Student: The target is an adhesin from Pseudomonas sp. H3(2019): MIKFAGILPLFISLASGAAQQVYNNHVYVENRCDQPLEMKISNSSNLHSLELNVKAKAGSRSLVASFASYGEDVIEQIPGNYSLTITDAVGTKVVDGAQLRQRLSGVKKINDGTQREWTINDASICP

The starting minibinder is: GEIKLSELKKVFFRIGNKLYFYFKRKDKDEWKELPAPDDLDESDPKVSDEFIEKNKEKINAQQ

The two are predicted to dock like this:
């Protein structure tokens, strides 16, 4: 059996460089707007841009972002150039990365080990 | 100096089938982007020493 005292300073040094826990986060929007929604999901960067279109029936839940992070609060990880454009029969609302982060700060996440689900279901997201 | 993996905050961000990689030095406010690693396990994404070496000029140039 290895004596704890003789090794403790070395373990502390190694622990300062140890790998952080990875968390996988899934961000959903639940359509509580009583109408079908068209959702345009985009992120642009210097390397590439992507745009997706998602149709969401009333009451359905749609994945709008995913991210994996290391040991930190995940709210800061939504890119500023992220954009979610929500359109119904009446109008259009845009939620950018900063606004999405703000909305997530008020959401009670569901944890399952290293998997986290965040569901935005507030009617204020409706156009 | 030399960049250590523990000195970076790291995020893999995904929409659809596109993967983005963002990093930030611990004492900086801005997140910067690098090309995502080629052999990423999305269930347990990790950044290797090989990836850091490949991108060290871009990482060192962070403002």
């Amino acid at each position: 059996m290895i004596k704890f005292a003789g090794i403790l300073p070395l373990f502390i040094s190694l622990a300062s460089g140890a790998a952080q826990q990875v968390y996988n986060n899934h961000v959903y929007v639940e359509n509580r707007c009583d109408q079908p929604l068209e959702m345009k999901i985009s992120n642009s960067s210097n390397l590439h841009s992507l745009e997706l279109n998602v149709k969401a029936k009333a009451g359905s839940r749609s994945l709008v972002a995913s991210f994996a992070s290391y040991g930190e609060d995940v709210i800061e990880q939504i890119p500023g150039n992220y954009s979610l454009t929500i359109t119904d029969a009446v109008g259009t609302k845009v939620v950018d990365g900063a606004q999405l982060r703000q909305r997530l700060s008020g959401v009670k996440k569901i944890n399952d080990g290293t998997q986290r689900e965040w569901t935005i279901n507030d009617a204020s997201i409706c156009p | 100096g030399e960049i250590k993996l523990s000195e970076l905050k790291k995020v893999f961000f995904r929409i659809g089938n596109k993967l983005y990689f963002y990093f930030k030095r611990k004492d900086k406010d801005e997140w910067k982007e690098l090309p995502a690693p080629d052999d990423l396990d999305e269930s347990d994404p990790k950044v290797s020493d090989e990836f850091i070496e490949k991108n060290k000029e871009k990482i060192n140039a962070q403002q």

Tutor: All structures and effects here are a model's predictions, plausible but untested by experiment.

Student: What do the binder mutations Tyr22Trp, Asp44Trp and Lys46Trp do?

Tutor: They are predicted to impair binding. Tyr22 originally hydrogen-bonds to the target's Asn43, and Lys46 to its Tyr70. Three bulky rings may be hard to accommodate, but the variant has no reliable placement, so the starting sequence remains the working design.

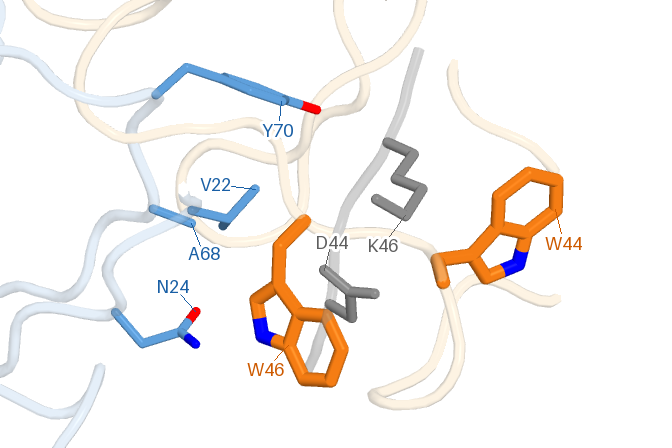
Lys46Trp and Asp44Trp overlaid on the earlier pose near Val22 and Tyr70, with old side chains gray, new ones orange and target residues blue. Each close-up shows one of several predicted models, with close polar atoms joined by dashes; the discussion ignores those that don't recur across predictions.

Student: And Gly16Lys, Leu19His and Leu34Tyr?

Tutor: This variant is predicted to bind worse, and its position is uncertain. The original residues only graze the target, so lost contacts explain little. Replacing a flexible glycine and two leucines might disturb the binder's fold.

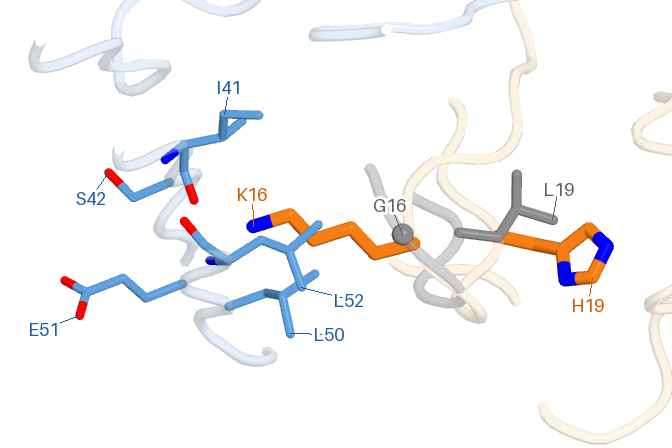
Leu19His and Gly16Lys overlaid near the target's Leu50 and Leu52.

Student: What about Phe12Tyr, Arg14Lys and Glu33Asp?

Tutor: Though conservative, they are predicted to be damaging together. Binder residues 12 and 14 pair with the target's Ala68 and Ser66 through backbone hydrogen bonds, as neighboring strands do in a sheet. No dependable complex emerges to show what changes.

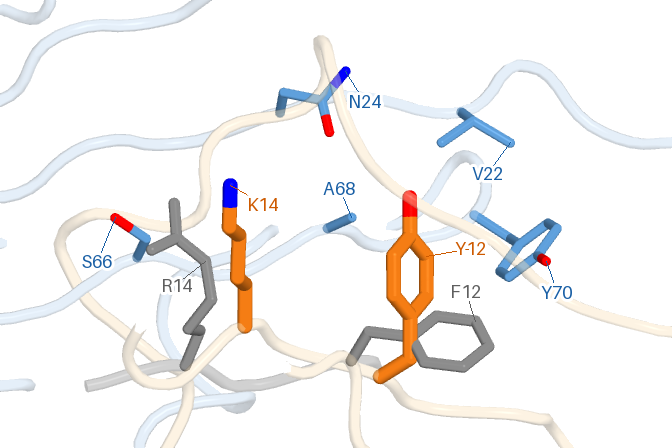
Phe12Tyr and Arg14Lys overlaid near the target's Ser66, Ala68 and Tyr70.

Student: How do Phe13Tyr, Arg14Glu and Tyr22Val fare?

Tutor: The variant is less likely to bind, by the model, and its arrangement is unresolved. The binder's Phe13 nestles among the target's Ala65, Phe67, Ile78, Pro79 and Tyr82. A hydroxyl may suit that greasy patch poorly, though the charge reversal or the lost Tyr22 ring could also matter.

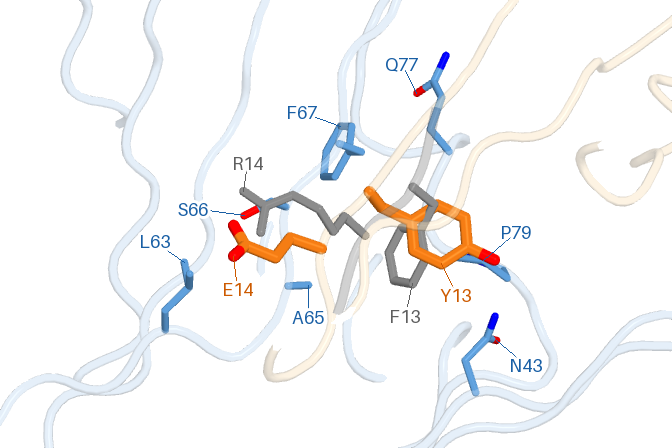
Phe13Tyr and Arg14Glu overlaid near the target's Ser66, Phe67 and Pro79.

Student: Suppose we take Phe13Leu, Trp31Asn and Asp44Met?

Tutor: Binding is predicted to be worse, with no trustworthy fit. Leucine may underfill Phe13's site, and asparagine removes the broad ring that rests on the target's Gln77. Their effects cannot be separated.

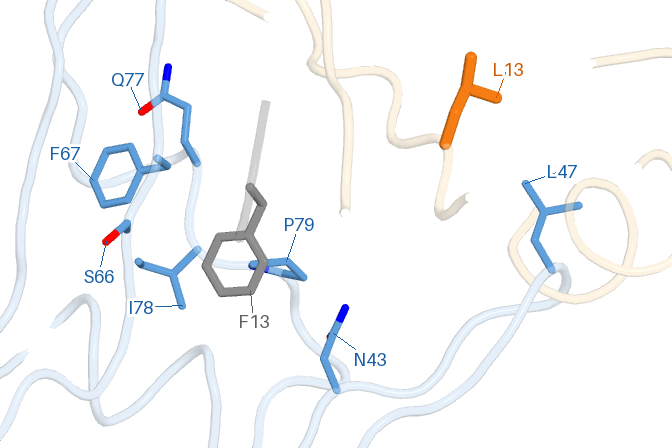
Phe13Leu overlaid near the target's Phe67, Ile78 and Pro79.

Student: What happens with Leu34Asp, Glu42Phe and Pro45Gly?

Tutor: These are predicted to impair binding, leaving the placement in doubt. Pro45, in the binder's helix, lies against the target's Val22. Glycine would give up that packing and loosen the backbone, although the two loop mutations may contribute.

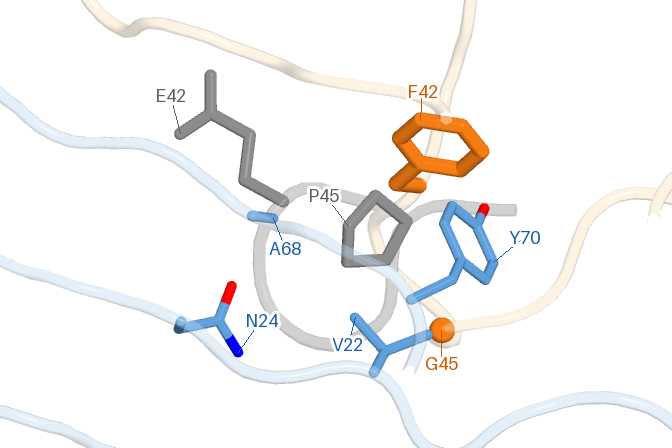
Pro45Gly and Glu42Phe overlaid near the target's Val22 and Asn24.

Student: And Ile15Lys, Tyr20Phe and Glu33Tyr?

Tutor: The set is predicted to be damaging. The binder's Ile15 sits among the target's Ile41, Leu50 and Leu52, an unlikely home for a charge. Hydrogen bonds from Tyr20 and Glu33 to the target's Asn43 and Ser45 are also at stake, but the new contacts cannot be read reliably.

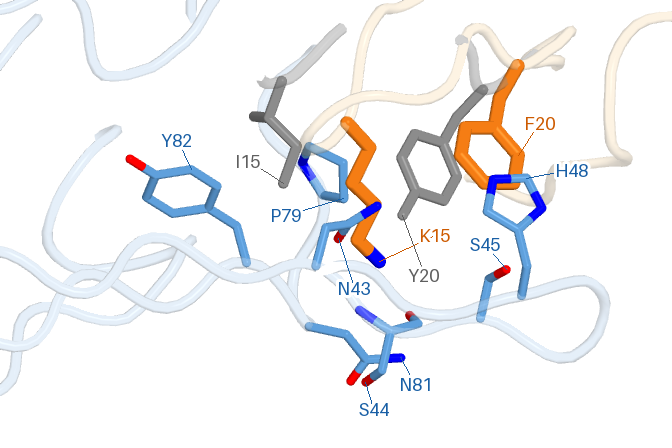
Ile15Lys and Tyr20Phe overlaid near the target's Asn43, His48 and Tyr82.

Student: What do Leu5Ile, Glu33Asp and Ser48Phe do?

Tutor: They are predicted to improve binding, and all enter the working design. Serine 48 had no steady partner, whereas phenylalanine reaches from the helix to the target's Val22, Ser69 and Tyr70. The shorter Asp33 keeps the hydrogen bond to the target's Ser45 and adds one to its His48. Ile5 makes no lasting contact, and the binder's Lys9 loses a salt bridge to the target's Glu72. Glu33Asp also appeared in a set predicted to bind worse, so it cannot be credited alone.

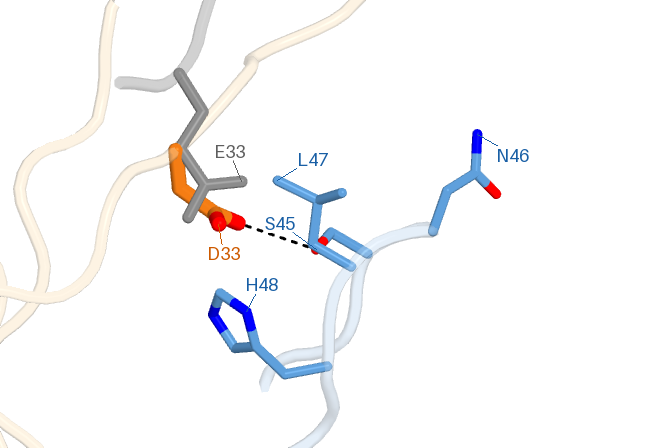
Glu33Asp beside the target's Ser45, Leu47 and His48.

Student: From there, how about Phe12Tyr, Pro45Asn and Ile52Tyr?

Tutor: This variant is predicted to bind far worse and finds no convincing position. Pro45's packing on the target's Val22 is again at risk. Both sets containing Phe12Tyr fare poorly, but neither isolates it.

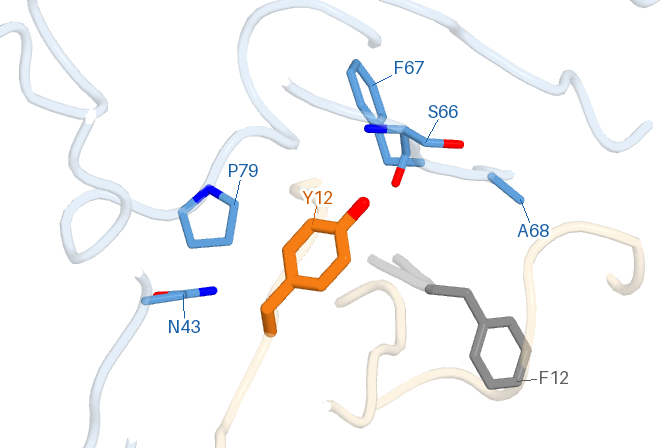
Phe12Tyr overlaid near the target's Ser66, Phe67 and Ala68.

Student: And Tyr20Asn alone?

Tutor: It is predicted to be advantageous, and is carried forward. On the binder's second strand, tyrosine lay against the target's His48 and Leu50. Asparagine still touches Leu50 while hydrogen-bonding to the target's Asn43 and the backbone of His48. A compact amide seems to suit this partly polar edge.

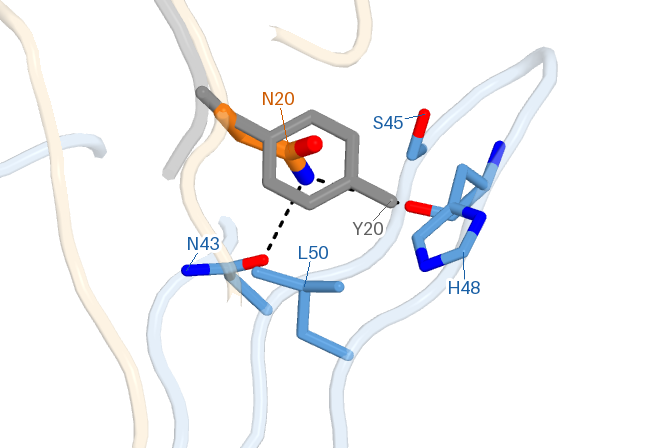
Tyr20Asn among the target's Asn43, His48 and Leu50.

Student: What does Lys10Leu do?

Tutor: The design becomes far less likely to bind, by the model, with no well-defined complex. Lys10 only brushes the target's Ser69 and Gln77, so its contacts don't explain this. The position may prefer a polar side chain.

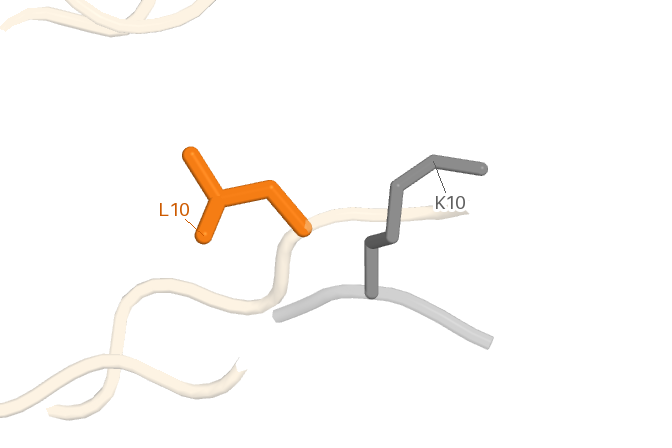
Lys10Leu, with no target residue close enough to draw.

Student: And next door, Lys9Leu?

Tutor: That is predicted to be tolerated, with essentially no change, and is not kept. Either side chain only skims the target's Glu76. The binder's Asn20 loses its bond to the target's His48 at no evident cost.

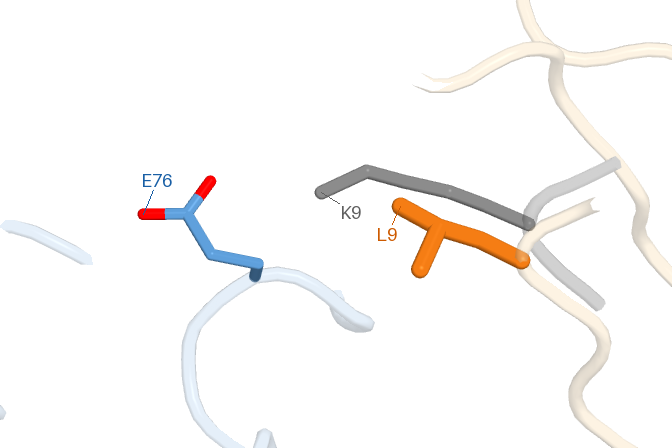
Lys9Leu near the target's Glu76.

Student: What about Lys10Glu, Phe13Asp and Asp49Asn?

Tutor: They are predicted to be severely damaging, and the model cannot place the binder with confidence. Aspartate would put a charge into Phe13's hydrophobic site, a plausible cause. However, Lys10's charge also flips, and Asp49's hydrogen bond to the target's Tyr70 may change.

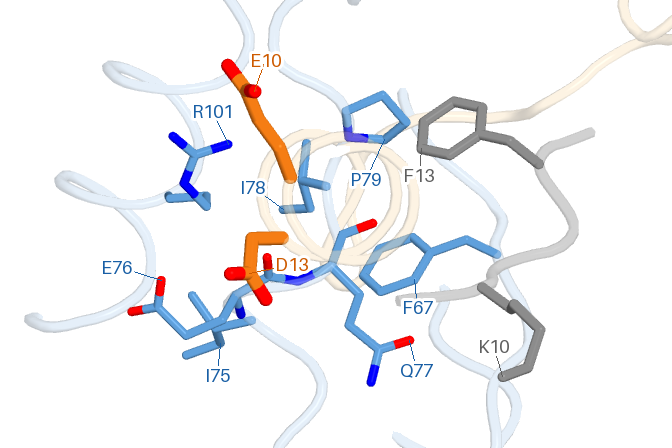
Phe13Asp and Lys10Glu overlaid near the target's Phe67, Gln77 and Pro79.

Student: How do Lys10Gln, Val11Ile and Asn20Thr compare?

Tutor: Predicted binding is about the same, so the working design stands. Gln10 gains packing and a backbone hydrogen bond with the target's Tyr70. Residue 11 trades the target's Phe67 and Ser69 for Gln77. Thr20 bonds to the target's His48 but gives up Asn43 and Leu50. Gains and losses may cancel.

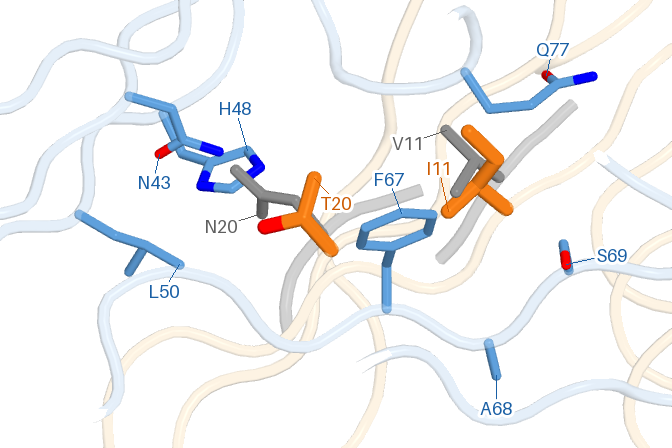
Val11Ile and Asn20Thr near the target's Gln77 and His48.

Student: And Phe13Thr by itself?

Tutor: It is predicted to impair binding greatly, and no credible fit remains. Small, polar threonine probably cannot cover the target's Ala65, Phe67, Pro79 and Tyr82 as the ring does. This trial isolates Phe13's importance, and agrees with the sets containing tyrosine, leucine or aspartate there.

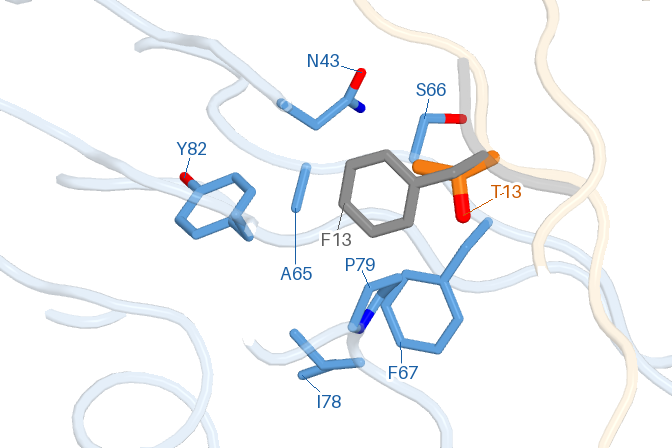
Phe13Thr overlaid near the target's Ala65, Phe67, Pro79 and Tyr82.

Student: What do Ser6Asp, Val11Ile and Ser43Asp do?

Tutor: This variant is predicted to bind better and becomes the working design. Ile11 again packs on the target's Gln77, while the new aspartates make little or no contact. The binder shifts: its Lys9 engages the target's Tyr70 and its Phe13 reaches Asn43, though its Asn20 and Tyr22 lose hydrogen bonds. The repositioning may explain the gain, but no single mutation accounts for it.

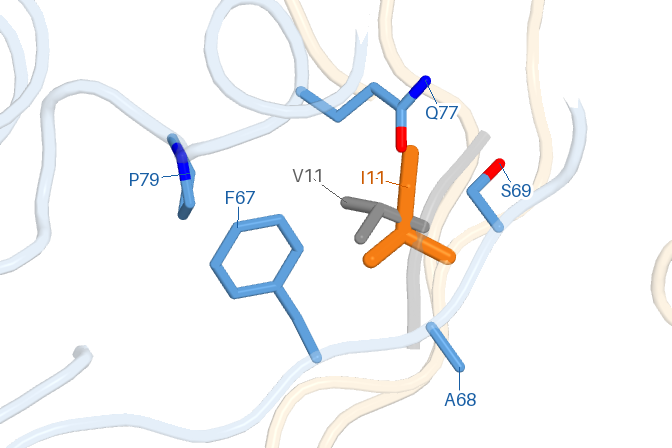
Val11Ile near the target's Phe67, Ser69 and Gln77.

Student: What about Glu42Pro?

Tutor: It is predicted to bind far worse, without a secure placement. The binder's Glu42 has no steady target partner, so contacts offer no explanation. Proline may restrict the loop leading into the helix.

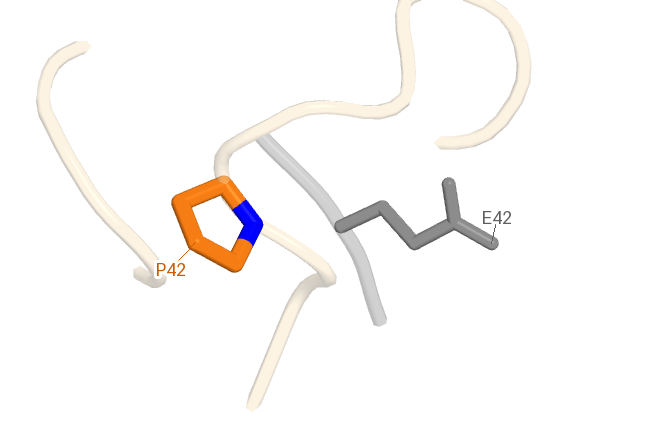
Glu42Pro, with no target residue close enough to draw.

Student: And Lys9Leu, Lys10Gln and Pro35Glu?

Tutor: Together they are predicted to be highly damaging. Leu9 loses lysine's hydrogen bond and packing with the target's Tyr70, although Gln10 picks up that partner and Glu35 meets the target's His48. The binder shifts, losing Arg14's bond to the target's Ser66 and Ile15's packing on its Tyr82. Lys9Leu was tolerated before Lys9 engaged Tyr70, so its effect may depend on context, though Pro35Glu could also be responsible.

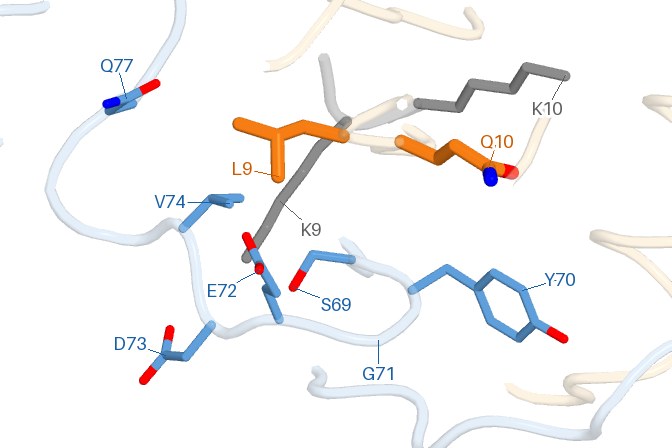
Lys9Leu and Lys10Gln near the target's Tyr70, Glu72 and Gln77.

Student: Which design comes out best overall?

Tutor: The one carrying Leu5Ile, Ser6Asp, Val11Ile, Tyr20Asn, Glu33Asp, Ser43Asp and Ser48Phe. It is predicted to bind far better than the start, with a confidently modelled interface: GEIKIDELKKIFFRIGNKLNFYFKRKDKDEWKDLPAPDDLDEDDPKVFDEFIEKNKEKINAQQ

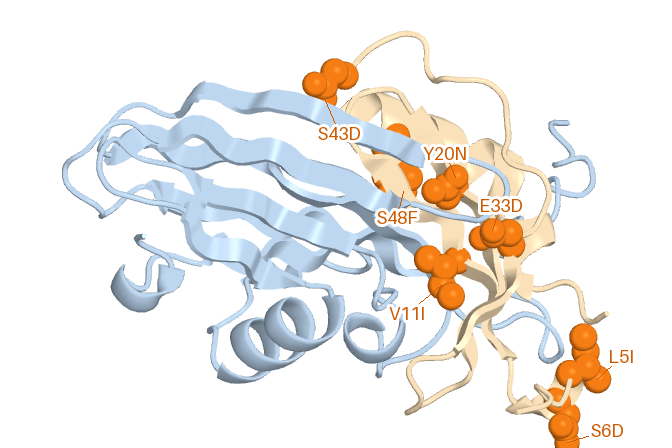
The final complex, with the target pale blue, the binder pale orange and the changed side chains as orange spheres.

Student: So what does this target want from a binder?

Tutor: The predictions favor a strand that pairs with the target's Ser66 and Ala68 through binder positions 14 and 12. It carries phenylalanine at 13 against the target's Phe67 and Pro79 patch, and hydrophobic isoleucine at 15 against its Ile41, Leu50 and Leu52.

Around that core, they favor a small polar residue at binder position 20, with asparagine bonding to the target's Asn43. With less individual evidence, they also favor Asp33 by the target's Ser45, Lys9 by its Tyr70, and a helix presenting Pro45 and Phe48, the latter finally resting on the target's His26, Phe67 and Ala68.

They argue against shrinking Phe13 or making it polar, against leucine at 10 and proline at 42, and more tentatively against a charge at 15. Even a residue with little target contact can matter greatly to predicted binding.